A binder for this site on a Nocardia DUF2267 domain-containing protein has to cover nonpolar patches on helices while accommodating the acidic and basic side chains around them. All structures and binding outcomes here are computed, and none has been measured.

Target sequence: MSHHDDPIAPAVETAHAWLRAVADQLGTDDRTFTHRVLRAWLHTVRDRLDVEVAAHFGAQLPELLRGVYYGGWIPAHVPVRHDTGTFIEQFAAESGVSSDEAVALIGAVTTALAAMFSPGHLDHVLAVVPGPLRAILLGSRLGSTASHAGTLGIR

Starting minibinder, 86 residues: SEEEFREDIREFLKIAFMLNIVDEREAEELAELLADLALEDIDVFREVLRRISEAHGIPANVWESYFEFVREAVERFKREERRRRQ

The predicted pose of the binder on its target:
Amino acid sequence: MSHHDDPIAPAVETAHAWLRAVADQLGTDDRTFTHRVLRAWLHTVRDRLDVEVAAHFGAQLPELLRGVYYGGWIPAHVPVRHDTGTFIEQFAAESGVSSDEAVALIGAVTTALAAMFSPGHLDHVLAVVPGPLRAILLGSRLGSTASHAGTLGIR
Amino acid sequence: SEEEFREDIREFLKIAFMLNIVDEREAEELAELLADLALEDIDVFREVLRRISEAHGIPANVWESYFEFVREAVERFKREERRRRQ
């Protein structure tokens, strides 16, 4: 019986791949920090989504991450009406980082997860998030786009 | 093999515990204990998993989900082992 035929091995392999992608994007080999930051991202985004969208997003996650994603979820209390400050504060509190560090980490996690989902899938889910929060989630990519546009400027 | 399957269960549980704020060394120790139980006595595995999870504040919907996934995998493995002996 091959190792790849049991359902546990693929779940483990997938979790490793996703956590490695996040750690690489964060620029760290600290697994505890990586796990904590990812959990904070999942919970903060989950809490901003209404119940139906949150459930659809959860269904797209690998088994080990899906379990974490639902941990502590209170559907009667969502969507949490975050503004930019309270969104950053929830992430920072759970991840154990300062608010100054939080924005960069949020964007880095989004970048890593976008590479792990099917193309465009995460963007579709995040499209229902209010514009200011979506900007925080996509911040590093928006900065790159703005630089490109300036470079190509027509005179 | 059974040893490879036990190692897969151990790693699954280690990741599950680390993702739920159990530090890496403790997660490894707990996963090692629980992987043996999952194969030897699934009912004891459930009870020990519950107690550990509650002590660490892991919600029931999280640890129950991991239990069901492992239980189904162990059941399939043992069914396939019985077939090979017949």

Each candidate modifies the current lead, initially this starting design. Residues belong to the binder unless identified as the target's.

## Candidate 1: F5L and F69V

F5 in helix 1 rests on target D6, and F69 in helix 4 covers target P7, I8, A11 and E63. Is the F5L/F69V variant predicted to strengthen or weaken binding?

It is predicted to weaken it greatly, and no reliable pose emerges. Shrinking both aromatics probably removes useful packing, though their effects cannot be separated.

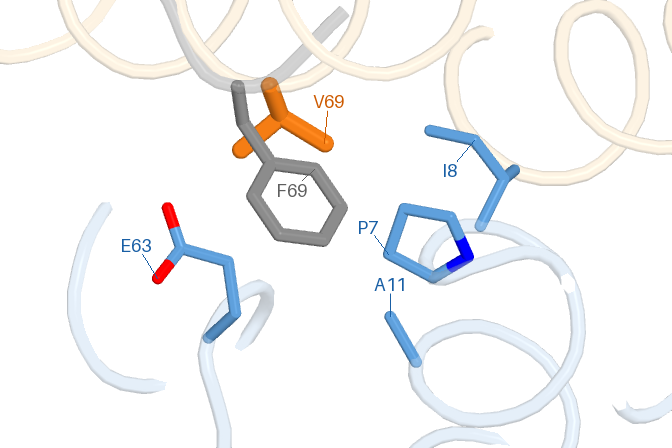
F69V on the earlier pose, with the old side chain gray, the new one orange, and target P7, I8, A11 and E63 blue. Dashes in these pictures mark polar contacts in a single prediction; the text follows the consensus of the predictions, so the two can differ.

## Candidate 2: A16S and A73W

A16 in helix 1 grazes target L64, while A73 in helix 4 sits against target P7 and I8. Could A16S with A73W give a tighter hold?

No, the predicted hold is far looser, with no dependable pose. Tryptophan may crowd the target, or serine may suit its nonpolar surroundings poorly.

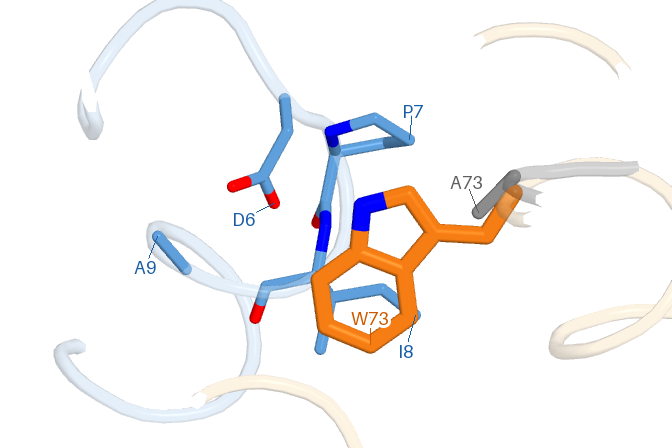
A73W on the earlier pose, beside target D6, P7, I8 and A9.

## Candidate 3: E11Q

E11 in helix 1 contacts target V12 and hydrogen-bonds to target H16. Is E11Q enhancing, neutral or detrimental for predicted affinity?

It is strongly detrimental, and the binder cannot be placed confidently. Glutamine has nearly the same shape, suggesting that the negative charge matters.

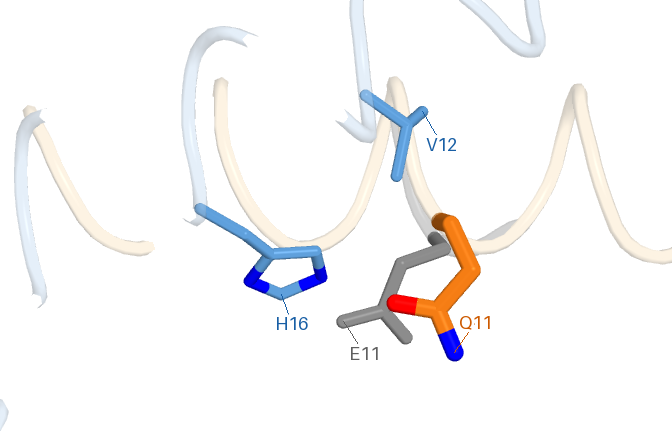
E11Q on the earlier pose, beside target V12 and H16.

## Candidate 4: F45L

F45 in helix 3 makes no lasting target contact. Is F45L expected to strengthen or weaken binding?

It is expected to weaken it greatly, leaving no trustworthy pose. Interface contacts do not explain this; the ring may support the binder's own fold.

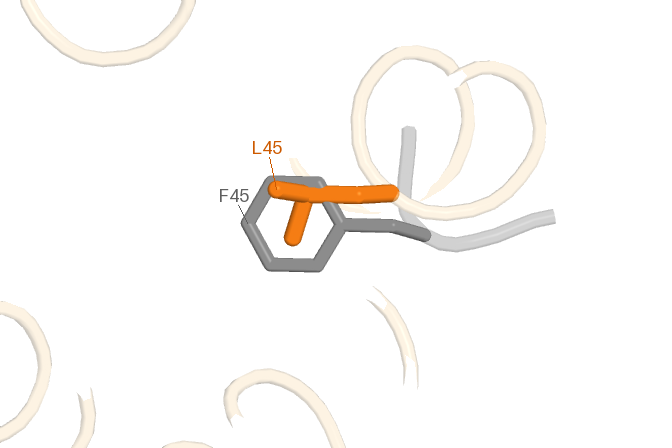
F45L, with no target residue close enough to draw.

## Candidate 5: S1G and I21G

The terminal S1 has no regular target partner, and loop residue I21 leans on target R39. Could S1G with I21G tighten the hold?

Yes, the modelled hold is tighter, and this becomes the current lead. G1 brushes target S2, G21 only grazes target R39, and L19 loses contact with target L65. Glycine may relax the loop, but neither replacement is tested alone.

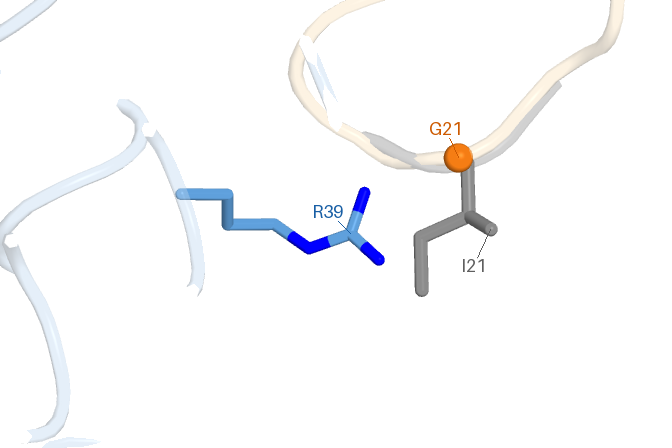
I21G beside target R39.

## Candidate 6: V62L and V70Y

In helix 4, V62 lies against target G67 and V70 skims target I8. How should V62L with V70Y be classed for affinity: enhancing, neutral or detrimental?

The prediction is strongly detrimental, with no reliable pose. Both side chains grow, and either may exceed the available room.

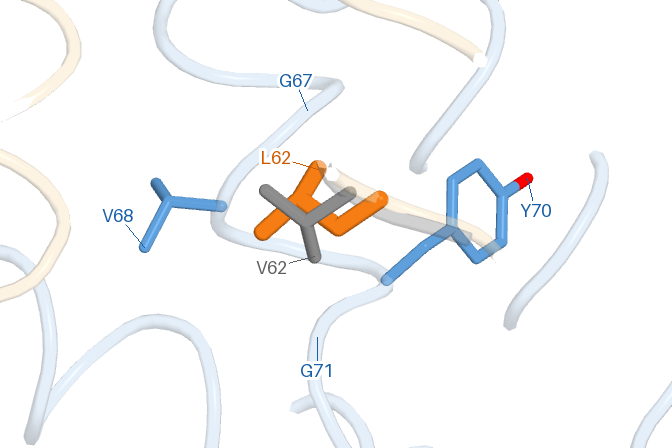
V62L on the earlier pose, beside target G67, V68, Y70 and G71.

## Candidate 7: D8S and K14E

Two helix 1 residues face like charges: D8 is near target D6 while touching target I8 and A9, and K14 is near target R31. Are D8S and K14E predicted to strengthen or weaken binding?

They are predicted to strengthen it, and both join the current lead. S8 hydrogen-bonds to target D6 and still touches target I8, while E14 forms a salt bridge with target R31. Exchanging repulsion for attraction plausibly helps at either position.

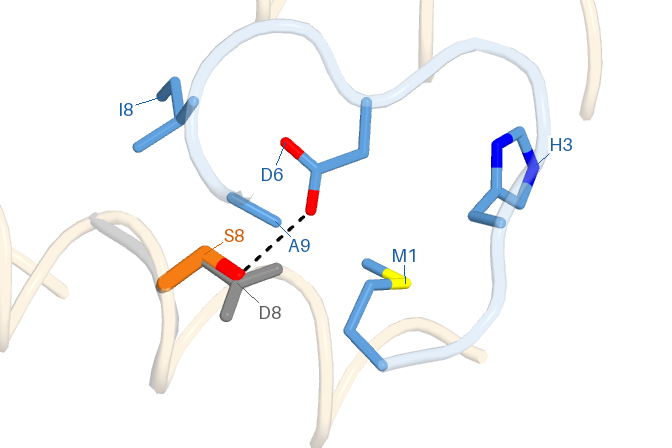
D8S among target M1, H3, D6, I8 and A9.

## Candidate 8: A73G

A73 in helix 4 nestles against target P7 and I8. Could A73G give a tighter hold?

Yes, a tighter hold is predicted, and the replacement is kept. G73 scarcely reaches those residues. Although glycine usually destabilizes helices, removing the methyl group may let the surrounding surfaces fit better.

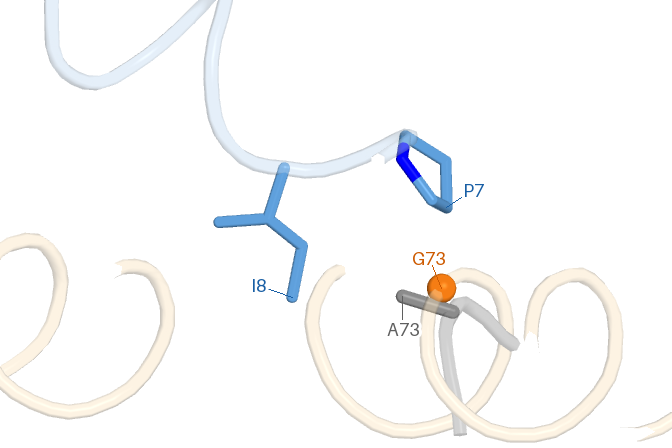
A73G beside target P7 and I8.

## Candidate 9: E4H

E4 in helix 1 touches target M1 and hydrogen-bonds to its backbone. Is E4H enhancing, neutral or detrimental for computed affinity?

It is about neutral, so the current lead stands. H4 only brushes target D6, while S8 gains contact with target A9. A bond to a potentially mobile chain end may be worth little.

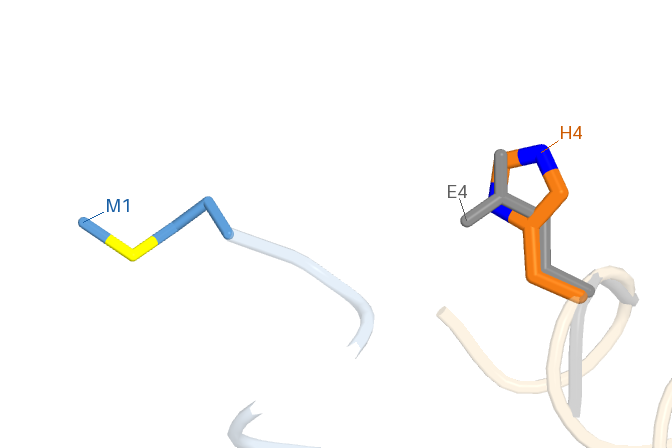
E4H beside target M1.

## Candidate 10: L49F

L49 in helix 3 has no persistent target contact. Is L49F predicted to strengthen or weaken binding?

Neither; predicted binding stays about the same, and L49 remains. F49 also stays off the target. L19 regains target L65 and E24 gains a backbone hydrogen bond with target T32, but F12 loses target E63. These shifts may cancel.

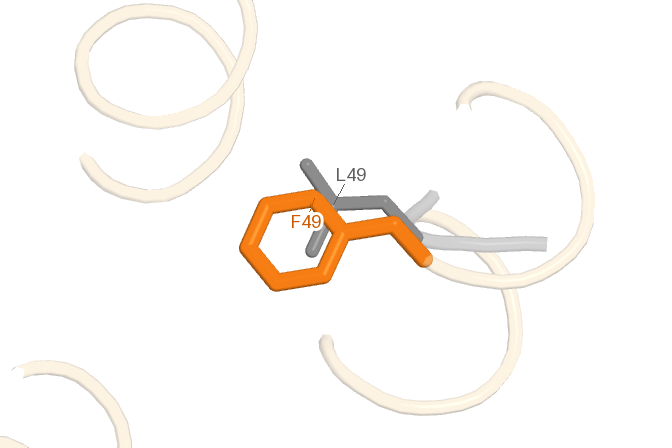
L49F, with no target residue near enough to show.

## Candidate 11: F5M and E14Q

In helix 1, F5 now covers target D6, P7 and I8, and E14 pairs with target R31. Could F5M with E14Q tighten the hold?

No, the computed hold is looser. M5 keeps only target I8, and Q14 grazes target R31 without a salt bridge. Lost packing, lost charge or both could be responsible.

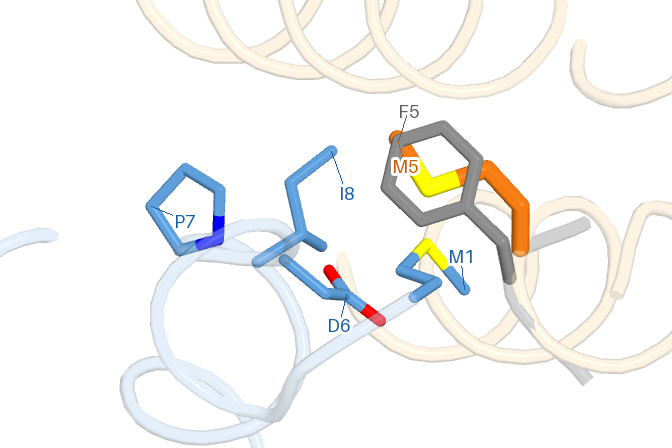
F5M among target M1, D6, P7 and I8.

## Candidate 12: N61S and G73V

In helix 4, N61 hydrogen-bonds to the backbone of target Y70, and G73 skims target P7 and I8. Is N61S with G73V enhancing, neutral or detrimental?

It is strongly detrimental to predicted affinity. S61 loses the bond, and V73 presses on target P7 and I8. I9 gains target I8 and F69 gains target P7, but F5 loses that proline and S8 its bond to target D6. Crowding at position 73 would fit the earlier candidates, although N61S may contribute.

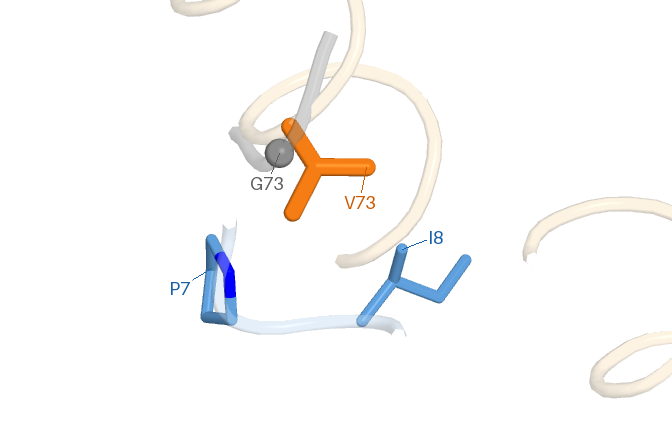
G73V beside target P7 and I8.

## Candidate 13: Y66W

Y66 in helix 4 contacts target L64 and G67 and hydrogen-bonds to the backbone of target L64 and V68. Is Y66W predicted to strengthen or weaken binding?

It is predicted to weaken it. W66 keeps no consistent target contact, probably because the larger ring fits differently and lacks tyrosine's hydroxyl.

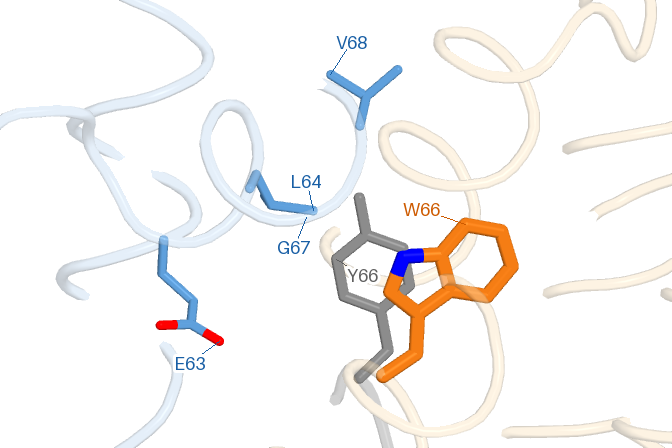
Y66W beside target E63, L64, G67 and V68.

## Candidate 14: A16E and E24L

A16 lightly touches target L64, while E24 in helix 2 lies against target R31 in a salt bridge. Could A16E with E24L give a tighter hold?

No, the modelled hold is far looser. E16 meets target L64, and L24 merely brushes target R31 and T32. F12 loses target A11 and E63, and L19 trades target L64 for L65. Placing charge against leucine and removing an ion pair may both be costly.

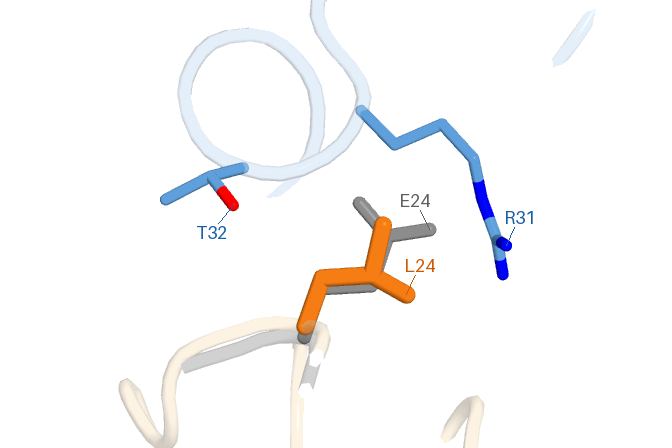
E24L beside target R31 and T32.

## Candidate 15: I15M and L19K

In helix 1, I15 contacts target A15, H16 and L64. L19 contacts target H35, L64 and V68 and makes a backbone hydrogen bond with target R39. Is I15M with L19K enhancing, neutral or detrimental?

It is strongly detrimental to computed affinity. The binder adopts a different pose, in which neither new residue steadily meets the target. Lysine probably suits this largely nonpolar patch poorly, though methionine may also matter.

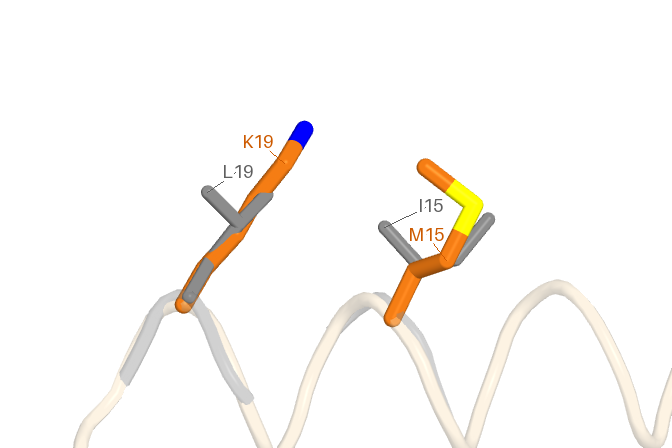
L19K and I15M, with the old binder laid onto the new pose and no target residue close enough to draw.

## Candidate 16: R84Y

R84 in helix 4 rests against target D5 and forms a salt bridge with it. Is R84Y expected to strengthen or weaken binding?

Neither; expected binding is similar, and R84 stays. Y84 makes no lasting target contact, while S8 picks up target A9. This peripheral salt bridge may add little.

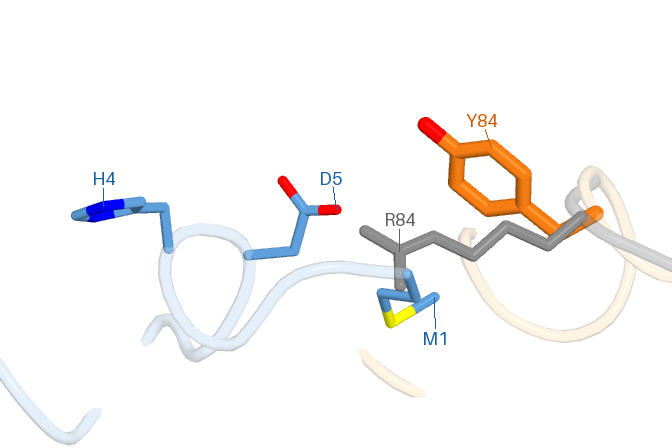
R84Y near target M1, H4 and D5.

## What the predictions favor

The best design is candidate 8, which carries S1G, D8S, K14E, I21G and A73G. It is predicted to bind far better than the start, with a confidently modelled interface.

Final sequence: GEEEFRESIREFLEIAFMLNGVDEREAEELAELLADLALEDIDVFREVLRRISEAHGIPANVWESYFEFVREGVERFKREERRRRQ

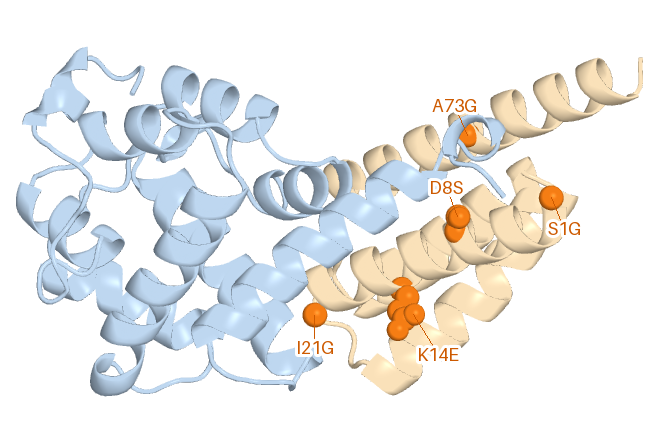
The final complex, with the target pale blue, the binder pale orange and side chains that differ from the start as orange spheres.

Helices 1 and 4 carry most of the modelled interface. The predictions favor keeping aromatic F5 and F69 around target I8, and aliphatic I15 and L19 around target L64, with the untested F12 spanning both patches. Y66 and N61 supply hydrogen bonds to the target's backbone.

At the polar rim, they favor serine at position 8 beside target D6, glutamate at 11, and glutamates at 14 and 24 facing target R31. Glycine is preferred at 73 and may help at 21. Among these preferences, only those at 11, 66 and 73 rest on single replacements. Positions 4, 49 and 84 appear more tolerant.

The predictions argue against like charges facing each other, charged side chains against target L64, extra bulk on the contact face of helix 4, and shrinking F45, even though it lies off the interface.